Student: The target is a barstar (barnase inhibitor) domain-containing protein from Erythrobacteraceae. The site is mostly loops, with greasy and aromatic side chains set among charged ones. How can a nanobody cover the greasy parts without stranding polar groups away from water?

The target sequence is: MTEPLDRFESDWIPRLNSGAKTMFKHASPPPAMGLHSAIADTFVAELGYDSIGFNWELLDAAAGSASSRAAIGEITSAIAKDISNPSKDWLGEAAGRQCAADLLNAFDANSLTVVSNRYDGLWNPISGALVEWGFVCFDDANIALLLITEA

The starting nanobody is: DVQLVESGGGLVQAGGSLRLSCAASGFTFSDDSMYWGRQAPGKGREWVSGINPDGSRAAYASSVKGRFTISRDNAKNTLYLQMNNLKPEDTALYYCARVETDDDDPTRPYISHWGQGTQVTVSS

Structure prediction before any mutation:
């Protein structure tokens, strides 16, 4: 039985291997309880990254959302262009949007939460890198980190 | 033209304090987020702290949280970093950075400018 996040990883992560650097990890959610920020912090801390507390920004998780805070749009922006050099394409808009959709569709839409380490033109690195864009996605069964850092 | 000029670095004993300043000119300072970064000898660049345009949200690397405080004075076009309880591992060149948003894509902030840096050396 192929787990949907394993399929996402095999389909997309190898294509995110030039320019900026990508780290993708997924697991069962940690036993943390409470706010989405605490769940995200627990997971990234287990991976050896910094906790950022209330600086995790909640996004609109619906894959078809047109909201300015839509997870689909934010993830697309993070992977369509090289975050180290925004004048250069990475996956490009069309493939980037498909990648973002495939990630979000690997989760249960009814319980999916997506948080980002960016808001209001500010980002809060968890890796210590100067330029970074990270997403934690989770539902009742799965949690994943998509982390993009400058090369 | 845009300039970012850091000051306030120096030699200090472990446990001591320093206050860094970053004087900004050539742009509308209050429109942009600002960062402090640092680079120790033989290491890559490290993010230290960031602050949003009106100063209402700030963030810190875990290694400095509780010891460092970022602030800004938009009337003086100046960014600050108060560094307390300094440790030898804080020794680095400290620099400020301007974070801009692309006019054509406001979801894509980027670092557009940074200063030359000010050296902080913490002796044990």
């Amino acid at each position: 039985m192929t787990e949907p996040l394993d399929r996402f990883e095999s389909d997309w992560i190898p294509r995110l291997n030039s320019g900026a650097k990508t780290m993708f990890k997924h697991a069962s959610p940690p036993p943390a309880m409470g706010l989405h920020s605490a769940i995200a912090d627990t997971f990234v801390a287990e991976l050896g990254y910094d906790s950022i507390g209330f600086n995790w920004e909640l996004l609109d998780a619906a894959a078809g959302s047109a909201s300015s805070r839509a997870a689909i749009g934010e993830i697309t922006s993070a992977i369509a262009k090289d975050i180290s050099n925004p004048s250069k394409d990475w996956l490009g808009e069309a493939a980037g949007r498909q990648c973002a959709a495939d990630l979000l569709n690997a989760f249960d839409a009814n319980s999916l939460t997506v948080v980002s380490n960016r808001y209001d033109g500010l980002w809060n690195p968890i890796s210590g890198a100067l330029v970074e864009w990270g997403f934690v996605c989770f539902d009742d069964a799965n949690i994943a980190l998509l982390l993009i850092t400058e090369a | 033209d845009v300039q970012l000029v850091e000051s306030g670095g120096g030699l200090v004993q472990a446990g001591g304090s320093l206050r860094l300043s970053c004087a900004a000119s050539g742009f509308t300072f209050s429109d942009d987020s600002m960062y402090w970064g640092r680079q120790a000898p033989g290491k890559g660049r490290e993010w230290v702290s960031g602050i949003n345009p009106d100063g209402s949200r700030a963030a810190y690397a875990s290694s400095v949280k509780g010891r460092f405080t970022i602030s800004r004075d938009n009337a003086k076009n100046t960014l600050y970093l108060q560094m307390n309880n300094l440790k030898p591992e804080d020794t680095a060149l400290y620099y400020c950075a301007r974070v801009e948003t692309d006019d054509d894509d406001p979801t894509r902030p980027y670092i557009s400018h940074w200063g030359q840096g000010t050296q902080v050396t913490v002796s044990s």

Tutor: We can explore that through substitutions, comparing each candidate with the parent sequence, meaning the best design so far. All structures and effects of sequence changes here are inferred by computation rather than measured. Numbering runs sequentially along each chain and follows no antibody scheme.

Student: Does G to I at position 50, in CDR2, strengthen the binder's hold?

Tutor: The starting design has no reliable placement on the target, so G50 has no known partners. No, predicted binding gets weaker. The candidate cannot be placed either, leaving no contacts to explain why.

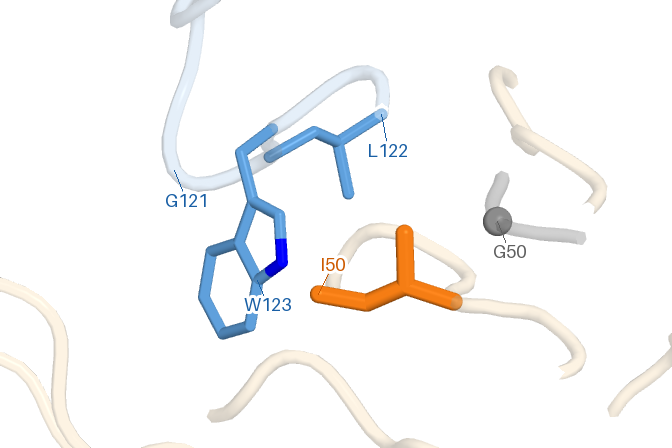
G to I at position 50, with the old side chain gray, the new one orange, and target G121, L122 and W123 blue. Dashes in these pictures mark polar contacts in a single prediction; some don't hold up in repeat predictions, and the text doesn't count them.

Student: How does binding shift, if at all, with G to Y at position 50?

Tutor: Against the same parent, it shifts downward in the prediction, and the pose stays uncertain. Both replacements add bulk, so space here may be limited.

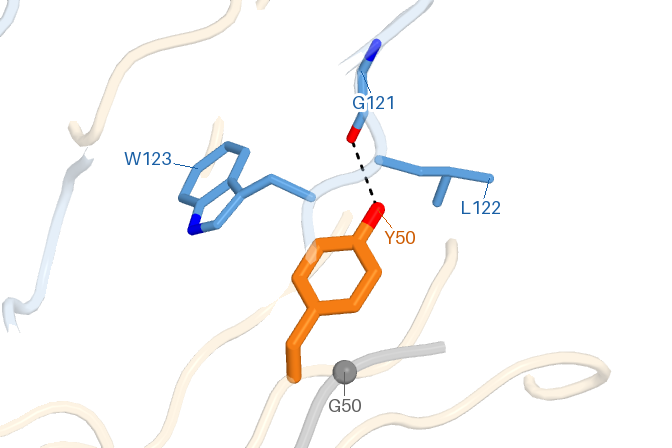
G to Y at position 50, with target G121, L122 and W123.

Student: I'm deciding whether to order N to Y at position 52, also in CDR2. Does it bind better or worse?

Tutor: N52's partners are likewise unknown. Worse; predicted binding drops. Without a dependable pose, the cause remains open.

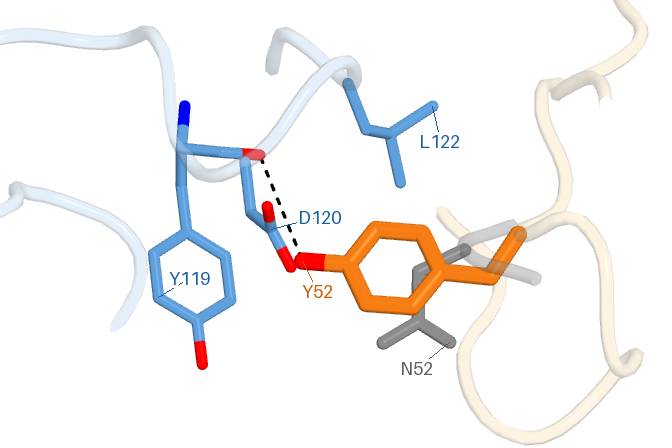
N to Y at position 52, with target Y119, D120 and L122.

Student: Does pairing I to F at position 51 with A to E at position 59 strengthen binding?

Tutor: Neither original CDR2 residue has assignable contacts. No, modelled binding weakens. The complex remains unresolved, and neither substitution can be blamed individually.

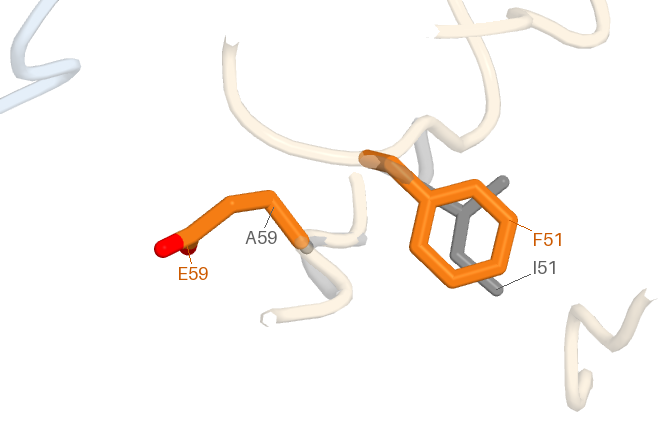
I to F at position 51 and A to E at position 59, with the old binder overlaid on the new pose and no target residue near enough to draw.

Student: How does binding shift with V to M at position 99, in CDR3?

Tutor: We cannot yet say what V99 touches. Predicted binding doesn't shift appreciably. M99 does rest against target G121 and W123, but those contacts bring no clear advantage, so the starting design remains the parent sequence.

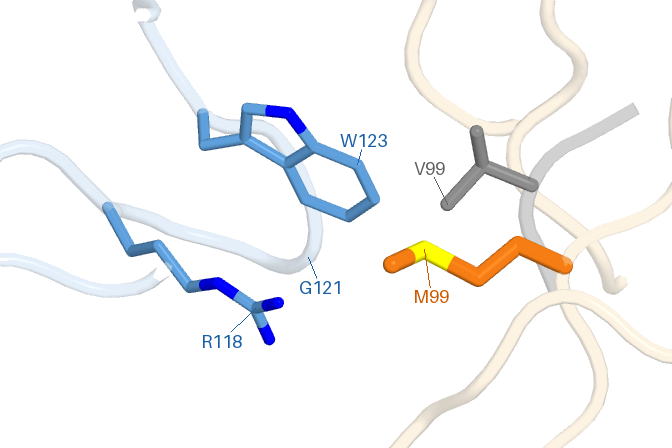
V to M at position 99, with target R118, G121 and W123.

Student: Would T to I at position 107, in CDR3, bind better or worse?

Tutor: T107 has no established partners either. Better; predicted binding improves, and this becomes the parent sequence. I107 lies against S77 in a target helix. Replacing a hydroxyl with more hydrocarbon may help the loop settle there.

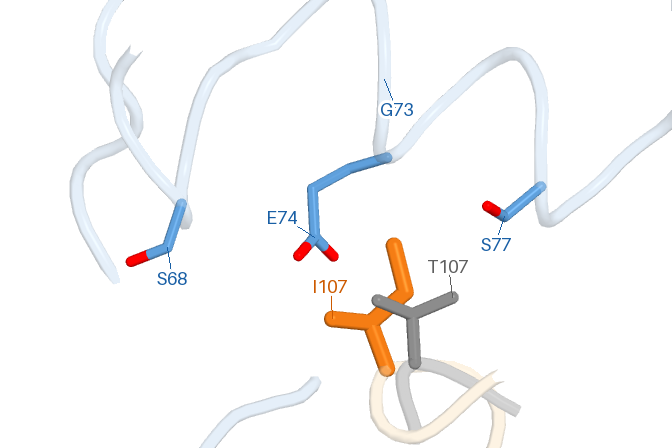
T to I at position 107, with target S68, G73, E74 and S77.

Student: Does A to T at position 59 strengthen the new parent's hold?

Tutor: A59 only grazes target N55 and N124. No, predicted binding stays roughly where it was. T59 packs against N124, while binder R108 loses a salt bridge to target E93. Gain and loss may cancel, and A59 stays.

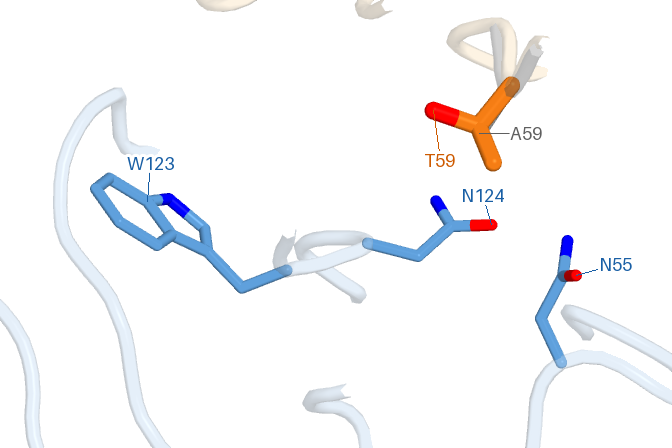
A to T at position 59, with target N55, W123 and N124.

Student: Which way, if any, does R to V at position 57 move binding?

Tutor: R57, in CDR2, hydrogen-bonds to target N55 and leans on Y119. Computed binding shifts downward, and the pose becomes uncertain. Valine has neither arginine's reach nor its side-chain hydrogen-bond donors, so it probably cannot keep those contacts.

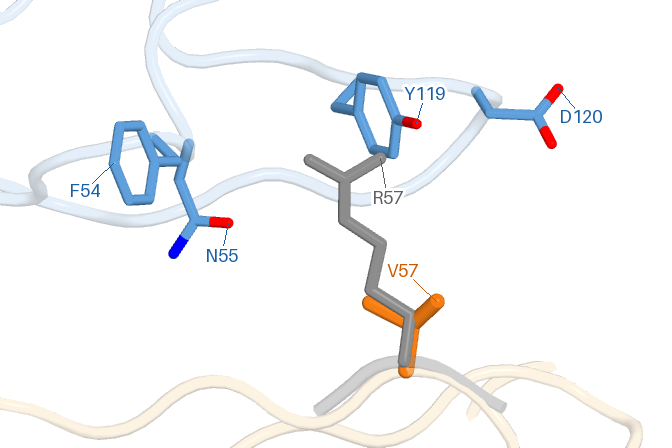
R to V at position 57, with target F54, N55, Y119 and D120.

Student: I'm considering S to H at position 33, in CDR1. Is it better or worse than the parent sequence?

Tutor: S33 hydrogen-bonds to the backbone of target G121. Far worse; predicted binding drops sharply, and no reliable pose remains. A ring may not fit where the small hydroxyl approaches the backbone.

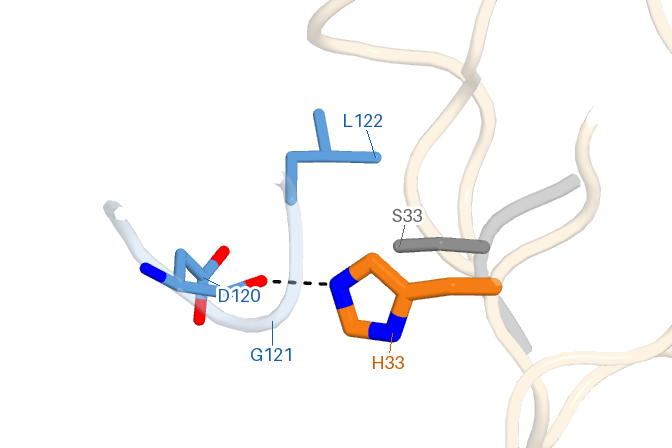
S to H at position 33, with target D120, G121 and L122.

Student: Does I to H at position 107 tighten the hold?

Tutor: I107 rests on target S77. No, modelled binding is about unchanged. H107 contacts target S68 and E74, hydrogen-bonding to E74 and the S68 backbone. Binder N52 gains packing on target L122, while binder R108 loses its bridge to E93. The new hydrogen bonds may only repay the cost of shedding water. I107 stays.

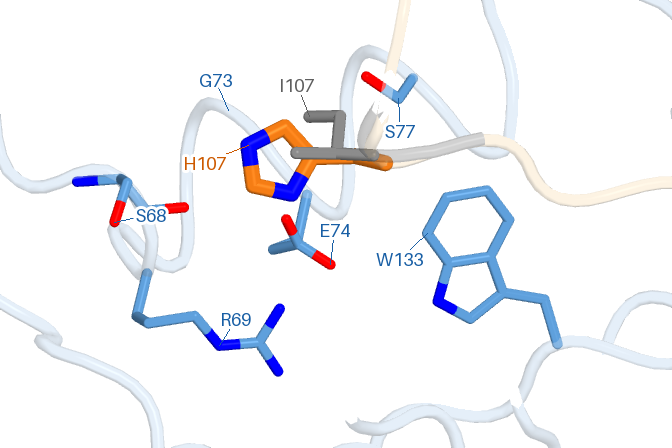
I to H at position 107, with target S68, R69, G73, E74, S77 and W133.

Student: Can you tell me how binding shifts with P to I at position 109?

Tutor: P109, in CDR3, sits against target G121 and W123. Predicted binding shifts strongly upward, making this the parent sequence. I109 keeps both contacts, adds L122, and hydrogen-bonds through its own backbone to target R118. Proline lacks a backbone NH and restricts loop shape, so replacing it plausibly allows both that bond and a closer fit.

Elsewhere, binder D102 gains a salt bridge to target K81, binder D105 a hydrogen bond to S77, and binder I107 packing against E74. These gains apparently outweigh binder V99 leaving W123 and binder R108 losing its bridge to E93.

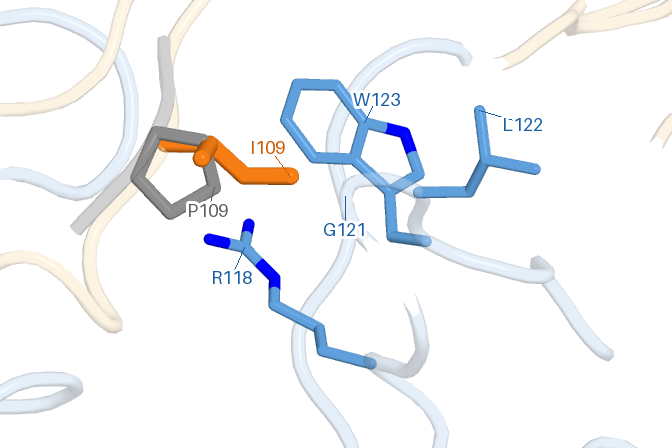
P to I at position 109, with target R118, G121, L122 and W123.

Student: If I order Y to R at position 110, should I expect better or worse binding?

Tutor: Y110, also in CDR3, lies against target P86. Much worse; predicted binding falls steeply, and the binder can no longer be placed with confidence. Aromatic rings pack well on proline, and a flexible, charged arginine is probably a poor substitute.

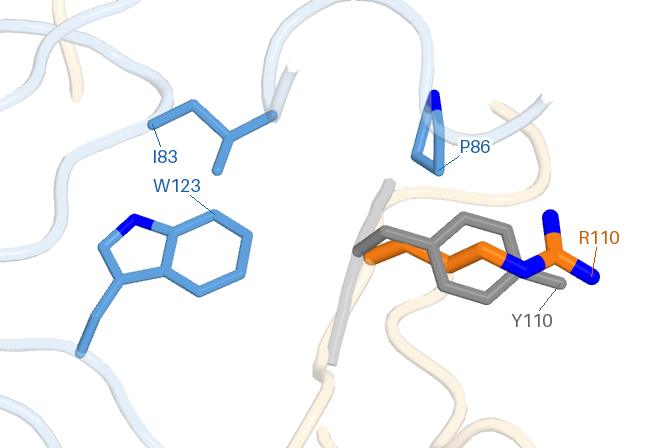
Y to R at position 110, with target I83, P86 and W123.

Student: Does G to I at position 50 together with R to T at position 108 strengthen binding?

Tutor: G50 just brushes target L122. R108, in CDR3, hydrogen-bonds to the target's S77 backbone and packs against K81 and W133. No, predicted binding gets weaker. I50 meets L122 and W123, but T108 only skims S77, P86 and W133.

Binder Y35 trades its L122 packing and its bond to the W123 backbone for equivalent contacts with target L130. Binder I111 gains target V131, while framework W47 loses its backbone bond to target G128. Losing arginine's reach could hurt, as could crowding at position 50, but this pair doesn't separate them.

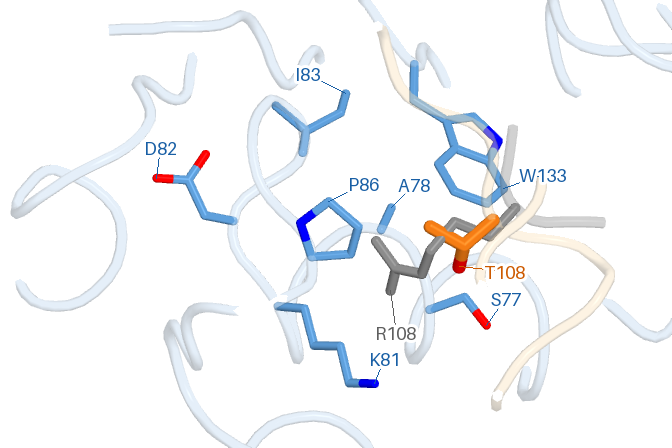
R to T at position 108, with target S77, K81, D82, P86 and W133 among the residues drawn.

Student: How does binding respond to N to D at position 52?

Tutor: In this parent, N52 hydrogen-bonds to target D120. Computed binding shifts far downward. D52 loses that bond and hardly reaches L122, although binder I107 and I109 gain packing on target R69 and R118, respectively. The likely trouble is exchanging a hydrogen-bond donor for a negative charge beside another aspartate.

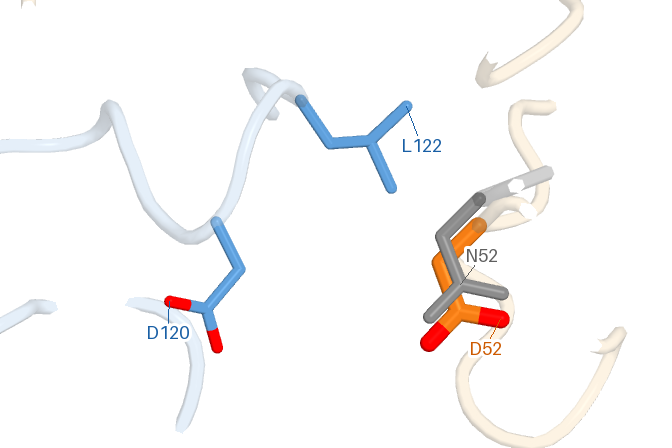
N to D at position 52, with target D120 and L122.

Student: I'm weighing Y to I at position 35 plus P to E at position 106. Better or worse?

Tutor: Y35, in CDR1, touches target L122 and W123 and hydrogen-bonds to the W123 backbone. P106, in CDR3, has no lasting target contact. Better; predicted binding improves, and both substitutions enter the parent sequence. I35 packs against W123, binder V99 regains that tryptophan, and E106 finds no steady partner. The smaller residue at 35 may permit snugger packing, or removing proline may relax CDR3; neither can take sole credit.

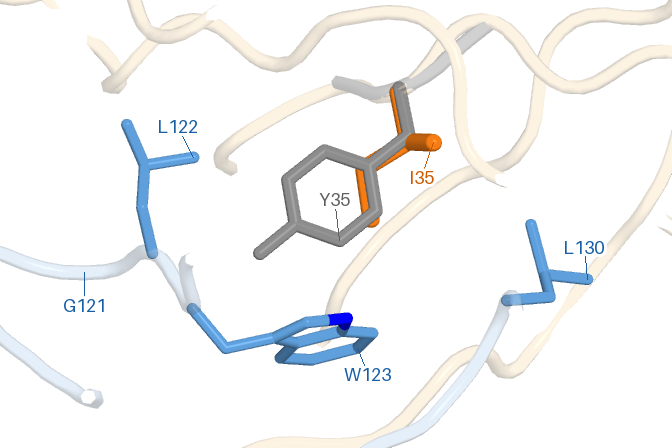
Y to I at position 35, with target G121, L122, W123 and L130.

Student: Does S to R at position 33 strengthen the hold?

Tutor: S33 still bonds to the target's G121 backbone. No, predicted binding weakens. R33 keeps that bond and presses on G121 and L122, but binder I35 loses W123 and binder I109 loses L122. Binder R108 gains packing on target S77 yet comes close to the like charge of K81. As with histidine, bulk seems the likely problem.

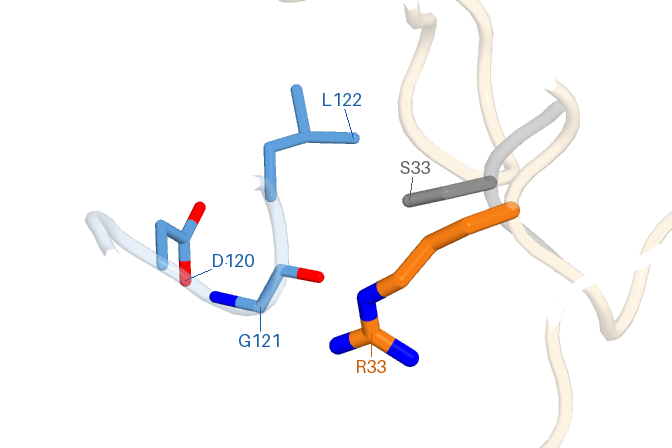
S to R at position 33, with target D120, G121 and L122.

Student: Which design comes out best overall?

Tutor: The one carrying Y to I at position 35, P to E at position 106, T to I at position 107 and P to I at position 109. It is predicted to bind far better than the start, with a confidently modelled interface.

Its sequence is: DVQLVESGGGLVQAGGSLRLSCAASGFTFSDDSMIWGRQAPGKGREWVSGINPDGSRAAYASSVKGRFTISRDNAKNTLYLQMNNLKPEDTALYYCARVETDDDDEIRIYISHWGQGTQVTVSS

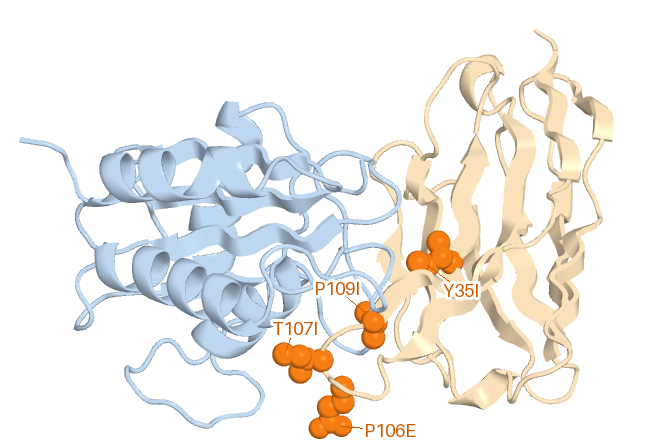
The whole final complex, with the target pale blue, the binder pale orange, and side chains that differ from the start as orange spheres.

Student: What does this target want from a binder?

Tutor: The predictions favor a hydrophobic cover over target W123, supplied by binder I35, W47, V99, I109 and I111, with the backbone at 109 free to bond to target R118. Binder W47, I111, W114 and R45 extend the cover over target L130. CDR3 adds isoleucine at 107 against the helix, where histidine does about as well in an earlier parent, and an aromatic Y110 against target P86.

Around that, they favor matched polar partners: a small S33 for the target's G121 backbone, a long R57 for N55 and Y119, and R108 for the backbone at S77 and D82. Binder D102 and R45 form salt bridges with target K81 and E150, while binder D105 and S62 hydrogen-bond to target S77 and D50. Asparagine outperforms both alternatives at 52, although its bond to D120 is not among the final contacts.

They disfavor bulk at 33 and probably 50, a negative charge at 52, a short hydrophobic residue at 57, proline at 109 and arginine at 110. Above all, the predictions favor added contacts that leave the surrounding packing and hydrogen bonds largely intact.